The target is an anti-sigma factor antagonist from Actinomycetota.

Target sequence: MEVAKYMQGAVTVIALDGELDSSTAPRVHEQLGDLVPPRGLVLIDLGRTSYMSSAGLRVLLLVYRQAQANGARLALACAPPDVREVMAATGFLGFFTVTDTLAEGLAALEP

Starting minibinder sequence: SEAEMQAAANEIQRLIREAMRVADRLGEVPAERIRRELEEIRRRIEETLEKLRGFPAVYQFLRELAEQIMADPFGEL

Co-folded model of the target and the binder:
Amino acid sequence: MEVAKYMQGAVTVIALDGELDSSTAPRVHEQLGDLVPPRGLVLIDLGRTSYMSSAGLRVLLLVYRQAQANGARLALACAPPDVREVMAATGFLGFFTVTDTLAEGLAALEP
Amino acid sequence: SEAEMQAAANEIQRLIREAMRVADRLGEVPAERIRRELEEIRRRIEETLEKLRGFPAVYQFLRELAEQIMADPFGEL
């Protein structure tokens, strides 16, 4: 699992490449926690996230909680079909702001 | 049915979020009150999970998620 950060305008884009599971989740959580700016705009790009376990979803929930506490806004983009299916079946798809494309995610975060 | 499964999954999702909100009040209310509220939420999650026994994949996923959240509701790694 690789975590990459770049800026697209005012949005901090964080790309997750690989499997997000119990073996990778602690490191990913630590890296994401360091990358969410207070009152910032954060877009997590799931386009190369090949698998997500319950430990992975927990990381997304913890990062969301951190973002809310710090006045930041969070969106998810490009979730592959199997990741999206897990989120839908568990009731979390409607909880997060989830977009099909990176461009839509950037637009959803614009003020 | 699939509708009943989704309703139970949504309820567990809400209970998990409530547990995280209860944990966030540490330092604002006595720790004993936090412990009692989290224990009640855990009980309700267990009851709701019973409705998902007919859907093993969803059951296992949500059970594991809930166990991880309830074991460390503050998310320290």
């Amino acid at each position: 699992m690789e975590v990459a950060k770049y800026m697209q305008g005012a949005v901090t884009v964080i790309a997750l490449d690989g499997e997000l599971d119990s073996s990778t989740a602690p490191r990913v959580h630590e890296q994401l926690g360091d990358l969410v700016p207070p009152r910032g705009l954060v877009l997590i790009d799931l386009g190369r996230t090949s698998y997500m376990s319950s430990a992975g979803l927990r990381v997304l929930l913890l990062v969301y909680r951190q973002a809310q506490a710090n006045g930041a806004r969070l969106a998810l983009a490009c979730a592959p079909p199997d990741v999206r299916e897990v989120m839908a079946a568990t009731g979390f798809l409607g909880f997060f702001t989830v977009t099909d494309t990176l461009a839509e995610g950037l637009a959803a975060l614009e003020p | 049915s699939e509708a009943e499964m989704q309703a139970a999954a949504n309820e567990i999702q809400r209970l998990i979020r409530e547990a995280m909100r209860v944990a966030d009040r540490l330092g604002e209310v006595p720790a004993e009150r936090i412990r009692r509220e989290l224990e009640e939420i855990r009980r309700r999650i267990e009851e709701t999970l019973e409705k998902l026994r007919g859907f093993p994949a969803v059951y296992q996923f949500l059970r594991e998620l809930a166990e991880q959240i309830m074991a460390d509701p503050f998310g320290e790694l």

None of these binders has been made or tested; all structures and binding effects are predictions.

Q: What does L65Y, in the binder's third helix, do?

A: Predicted binding is much weaker. Leu65 nestles among the target's Ser54, Leu57, Arg58, Leu61 and Phe92, whereas the mutant cannot be placed reliably on the target. This largely nonpolar pocket probably has trouble accommodating a bigger ring and its hydroxyl.

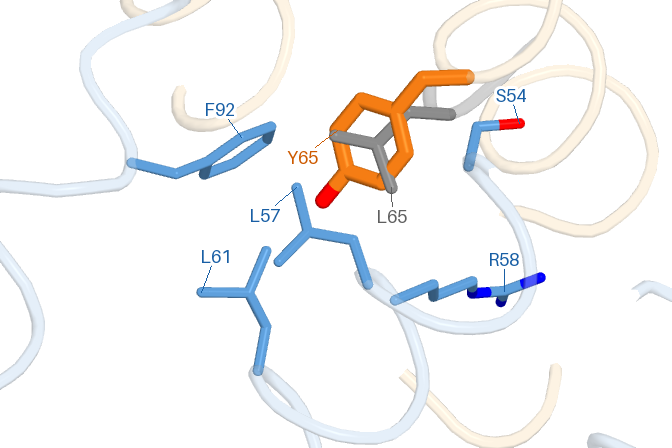
L65Y, with the old side chain in gray, the new one in orange, and target Ser54, Leu57, Arg58, Leu61 and Phe92 in blue. Here and below, any dashes link polar atoms that lie close in one sampled model; the text goes by what most predictions agree on, which may be fewer bonds.

Q: How does R17F, in the first helix, fare?

A: It is expected to hurt, so the starting design remains the parent. Arg17 rests against the target's Phe95. Phenylalanine might seem a natural partner for that ring, but the mutant's binding geometry is uncertain, leaving no contacts to explain the loss.

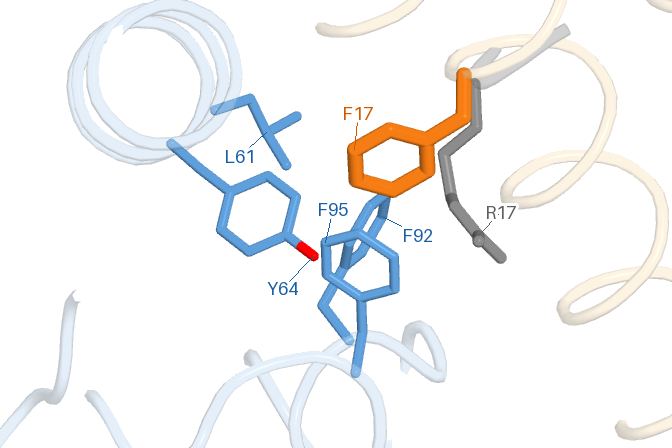
R17F beside target Leu61, Tyr64, Phe92 and Phe95.

Q: What about Q68M, in the binder's third helix?

A: Predicted binding is stronger, and this mutant becomes the parent. The binder's Gln68 hydrogen-bonds to target Ser54 and touches Ala55. Methionine gives up the bond but lies against target Ser54, Ala55 and Arg58, suggesting that broader packing by a flexible, nonpolar chain is worth more here.

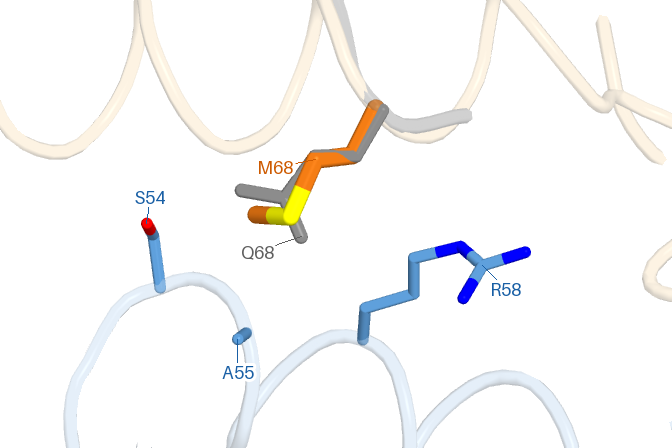
Q68M with target Ser54, Ala55 and Arg58.

Q: What happens with Q13R, in the first helix?

A: The calculation strongly disfavors it. Gln13 hydrogen-bonds to the backbone of target Gly91 and leans on Phe92; with arginine, no trustworthy arrangement emerges. A longer, charged side chain may be unable to meet the backbone while lying beside that nonpolar ring.

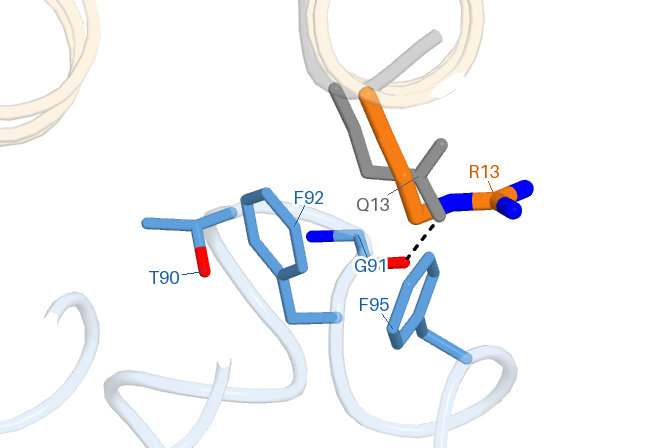
Q13R near target Thr90, Gly91, Phe92 and Phe95.

Q: How does L65Y behave now that the parent carries Met68?

A: It is again a large predicted loss. Leu65 in this parent contacts target Leu57, Arg58, Leu61 and Phe92, and tyrosine once more leaves the docking unresolved. Having methionine one helical turn away does not appear to make the pocket more accommodating.

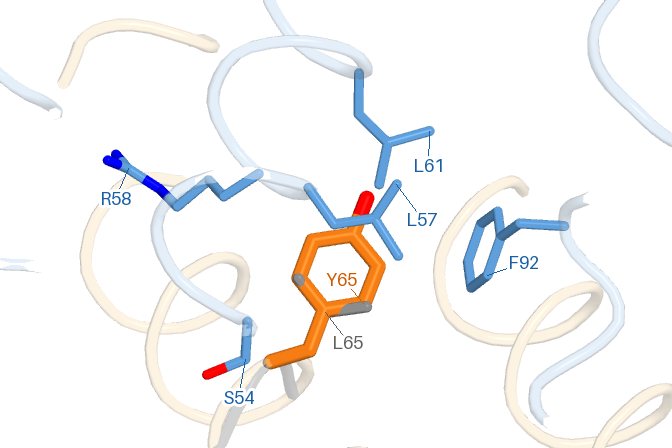
L65Y overlaid on the parent's pose, with target Ser54, Leu57, Arg58, Leu61 and Phe92.

Q: What is the effect of L77F, at the binder's C-terminus?

A: Predicted binding is essentially unchanged, and the parent is kept. Leu77 touches target His29, while phenylalanine finds no lasting partner. The backbone hydrogen bond from binder Phe74 to target Arg65 also disappears, so neither contact seems to carry much weight.

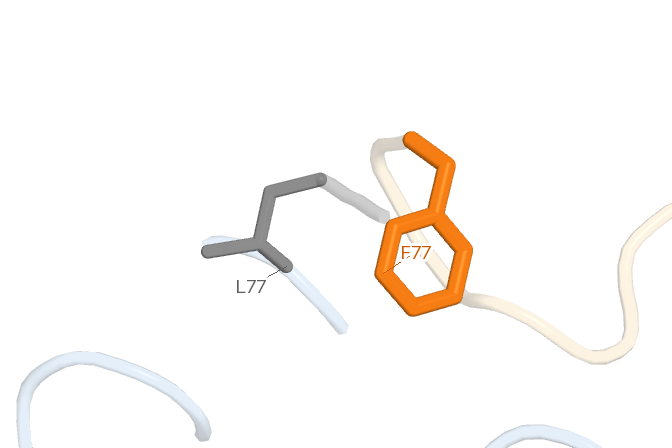
L77F, with the parent overlaid on the mutant's pose and no target residue near enough to draw.

Q: And G75I, near the end of the third helix?

A: The predicted effect is strongly negative. Gly75 grazes target His29, Arg58, Leu62 and Arg65; isoleucine grazes only Arg65. Binder Gln13 gains contact with target Phe95 but loses its hydrogen bond to Gly91. Binder Pro73 loses its backbone bond to target Arg65, and binder Leu77 leaves target His29. Such scattered changes suggest that the added bulk shifts how the whole binder sits.

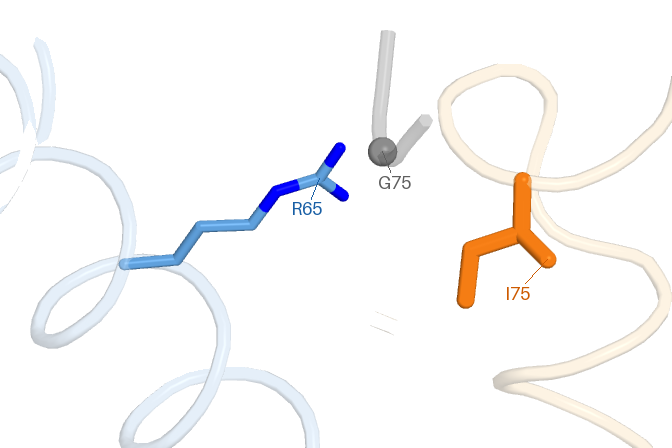
G75I beside target Arg65, with the parent overlaid on the mutant's pose.

Q: What does a smaller side chain do, in L65V?

A: It is expected to hurt badly. Leucine's fit against target Leu57, Arg58, Leu61 and Phe92 gives way to a poorly defined complex. Valine is nonpolar too, but it may be too short to fill the pocket, and its branching next to the backbone suits a helix less well.

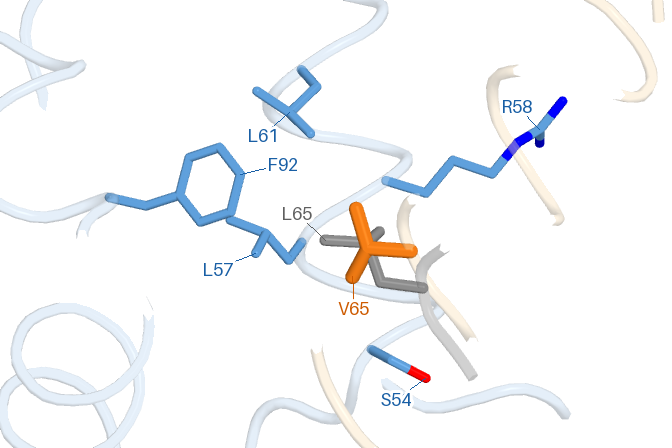
L65V among target Ser54, Leu57, Arg58, Leu61 and Phe92.

Q: How does L62T, one turn earlier in the same binder helix, turn out?

A: Predicted binding is far weaker. The binder's Leu62 sits against target Thr90, and the threonine mutant has no dependable placement. A shorter, more polar residue plausibly removes nonpolar cover from this part of the interface.

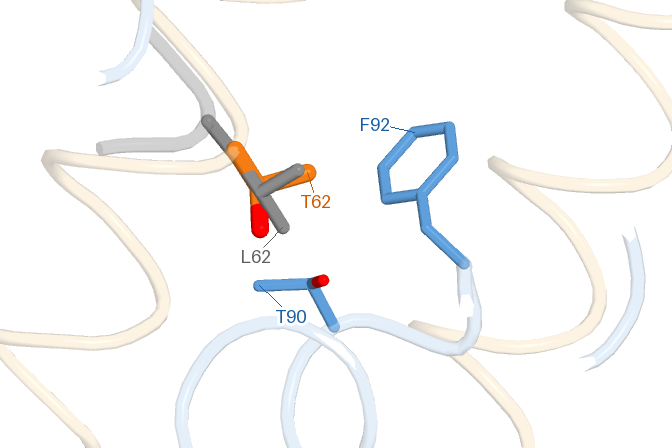
L62T with target Thr90 and Phe92.

Q: What follows from V58S, also in the third helix?

A: The calculation disfavors it. Val58 only brushes target Ala89, serine makes no persistent contact, and the distant contact between binder Leu77 and target His29 is lost. These small changes explain little; valine may also support the binder's own packing.

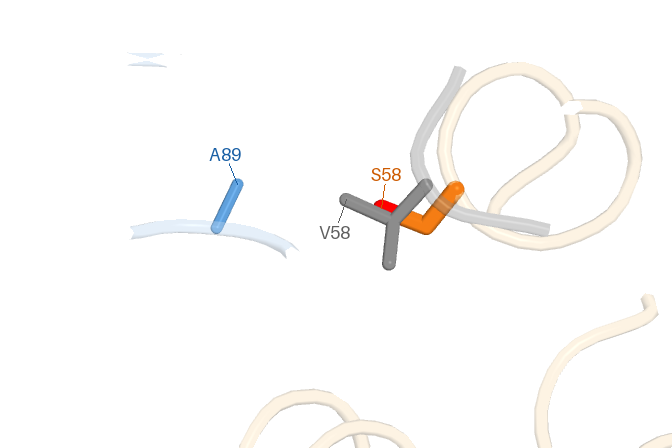
V58S next to target Ala89.

Q: What about L65F, a ring without tyrosine's hydroxyl?

A: This is a large predicted loss. Where leucine settles among target Leu57, Arg58, Leu61 and Phe92, phenylalanine yields no convincing binding mode. The hydroxyl therefore seems not to be tyrosine's only problem. With valine also disfavored, the likely requirement is leucine's particular size and shape.

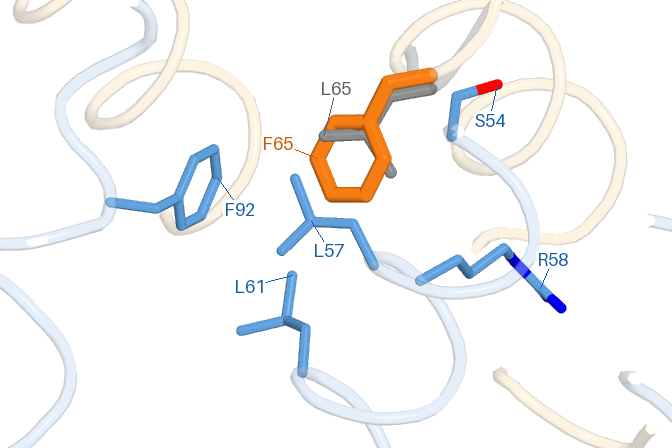
L65F among target Ser54, Leu57, Arg58, Leu61 and Phe92.

Q: How does Q13H compare with the parent?

A: Its predicted binding is much weaker. Glutamine reaches the backbone of target Gly91 and the ring of Phe92, but the histidine mutant's position is too uncertain to assign contacts. Histidine and arginine can both donate hydrogen bonds, so glutamine's reach and slim, neutral amide may be what matters.

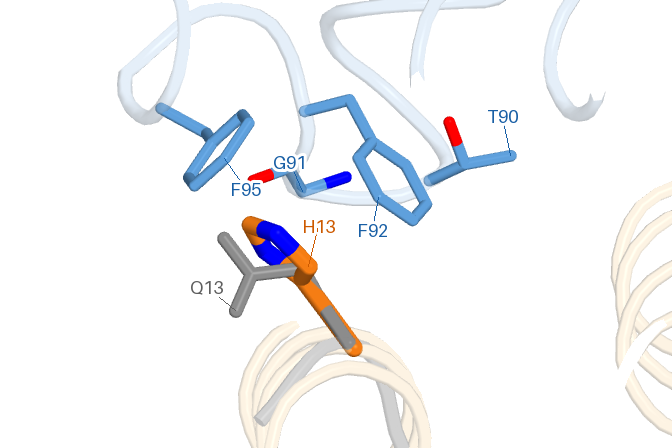
Q13H near target Thr90, Gly91, Phe92 and Phe95.

Q: What does R17W do in the first helix?

A: It brings a predicted gain and joins Q68M in the parent. Arg17 contacts only target Phe95, whereas tryptophan spreads across the target's Tyr64, Arg65, Gln68 and Phe95. Binder Gln13 also gains contact with target Phe95, and binder Met20 a backbone hydrogen bond to target Arg65, while binder Leu77 leaves target His29. Since phenylalanine was disfavored here, albeit in an earlier parent, the benefit may depend on the shape of tryptophan's double ring.

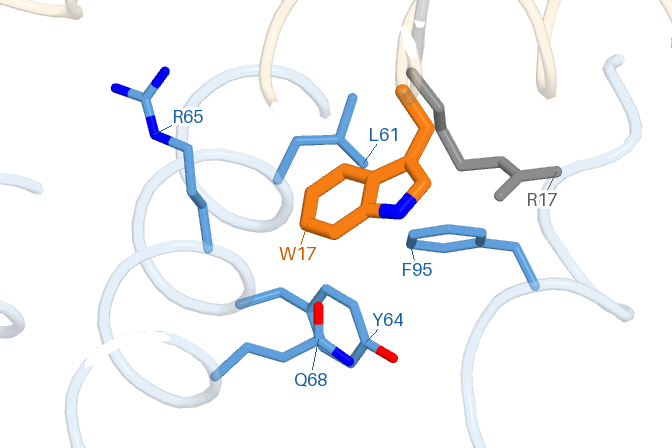
R17W with target Leu61, Tyr64, Arg65, Gln68 and Phe95.

Q: What comes of P73L, late in the third helix?

A: Predicted binding is much stronger, and the mutation is carried forward. The backbone of Pro73 hydrogen-bonds to target Arg65, which leucine merely skims, but binder Glu76 now forms a salt bridge with that arginine. Binder Met20 loses its backbone bond to Arg65 and its contact with target Leu62, and binder Asp24 stops packing against Arg65 while keeping its salt bridge. The gain looks indirect: removing proline may let the helix end rearrange and present Glu76 to the positive charge.

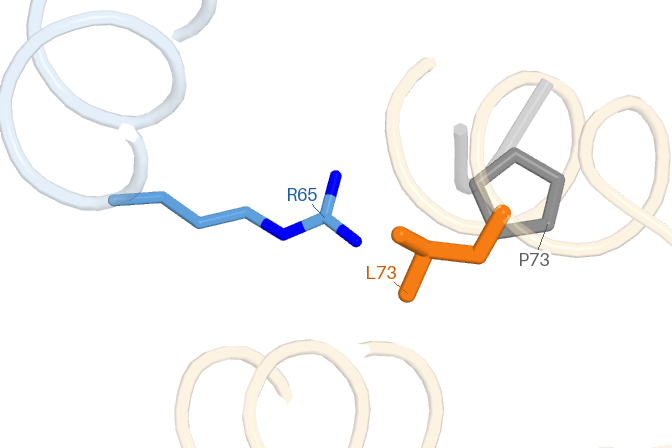
P73L beside target Arg65.

Q: How does A9Q, in the first helix, fare?

A: It is strongly disfavored by the calculation. Ala9 lies against target Thr90; glutamine instead hydrogen-bonds to the backbone of target Ala89. Meanwhile binder Gln6 loses its bond to the backbone of target Ala88, and binder Gln13 loses contact with target Gly91. Alanine's small size probably permits a close approach that one new bond cannot make up for.

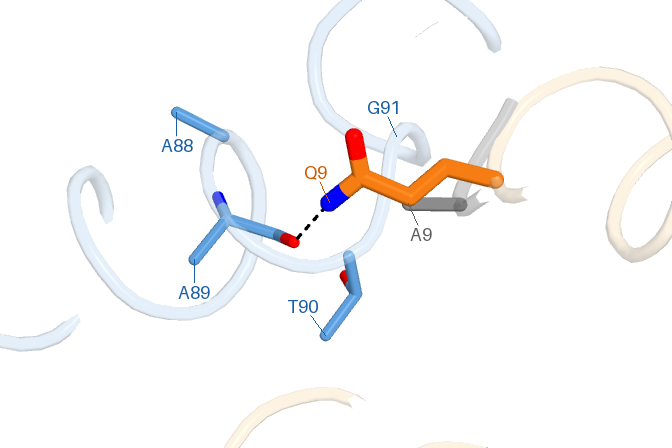
A9Q with target Ala88, Ala89, Thr90 and Gly91.

Q: What happens when L62R puts a charge in the binder's third helix?

A: The predicted effect is sharply negative. Arginine keeps leucine's contact with target Thr90 and adds a hydrogen bond to the backbone of Ala89. However, binder Gln6, Ala9 and Trp17 lose their respective contacts with target Ala88, Thr90 and Arg65, as though the first helix were displaced. Together with L62T, this suggests that the position needs a medium-sized nonpolar residue.

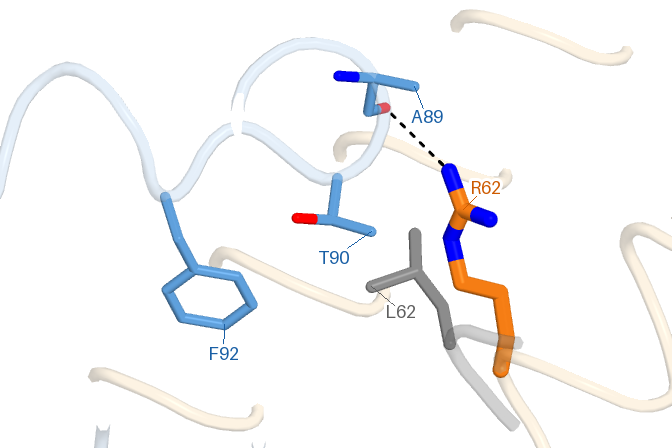
L62R near target Ala89, Thr90 and Phe92.

Q: What does W17A do to the parent?

A: Predicted binding stays about the same, and Trp17 is retained. Alanine keeps contact with target Phe95 but gives up Tyr64, Arg65 and Gln68. New packing of binder Ile16 against target Phe92, and of binder Asp24 against target Arg65, may compensate. Tryptophan's broad contact thus seems dispensable in a parent that already has Leu73.

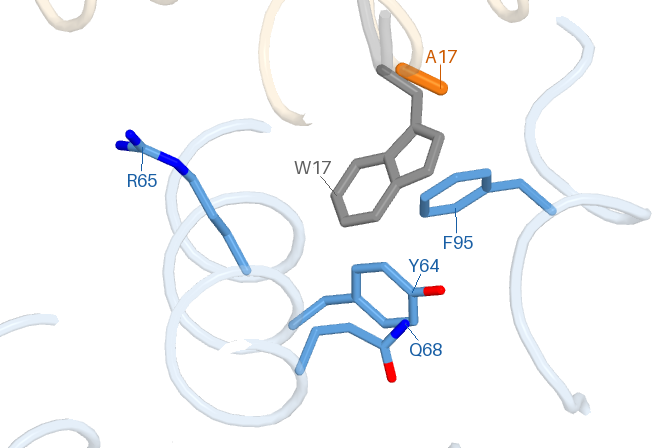
W17A with target Tyr64, Arg65, Gln68 and Phe95.

The best design overall is R17W+Q68M+P73L, with a confidently modelled interface and much stronger predicted binding than the start.

Its sequence: SEAEMQAAANEIQRLIWEAMRVADRLGEVPAERIRRELEEIRRRIEETLEKLRGFPAVYQFLRELAEMIMADLFGEL

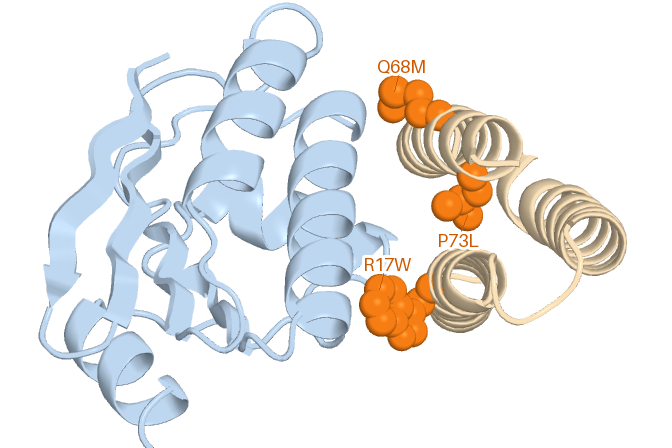
The final complex, with the target in pale blue, the binder in pale orange and the side chains of R17W+Q68M+P73L as orange spheres.

What, then, does this target want from a binder? The predictions favor a closely fitted nonpolar face on the third helix. Binder Leu65 fills the pocket of target Leu57, Arg58, Leu61 and Phe92, binder Leu62 covers target Thr90, and binder Met68 lies along target Ser54, Ala55 and Arg58. Binder Phe61 also makes broad contact, though no mutant tests it.

On the first helix, they favor a small residue at position 9 and glutamine at 13, close to the target's stretch from Thr90 to Phe92. At position 17, tryptophan is preferred to arginine, although alanine does about as well once Leu73 is present. Around this core, acidic side chains meet the target's arginines: binder Asp72 pairs with Arg58, and binder Asp24 and Glu76 with Arg65, the Glu76 bridge appearing when leucine replaces Pro73.

The predictions disfavor aromatic rings or valine at binder position 65, threonine or arginine at 62, arginine or histidine at 13, phenylalanine at 17, serine at 58, and added bulk at 9 or 75. They also count against gaining one hydrogen bond at the expense of the surrounding fit.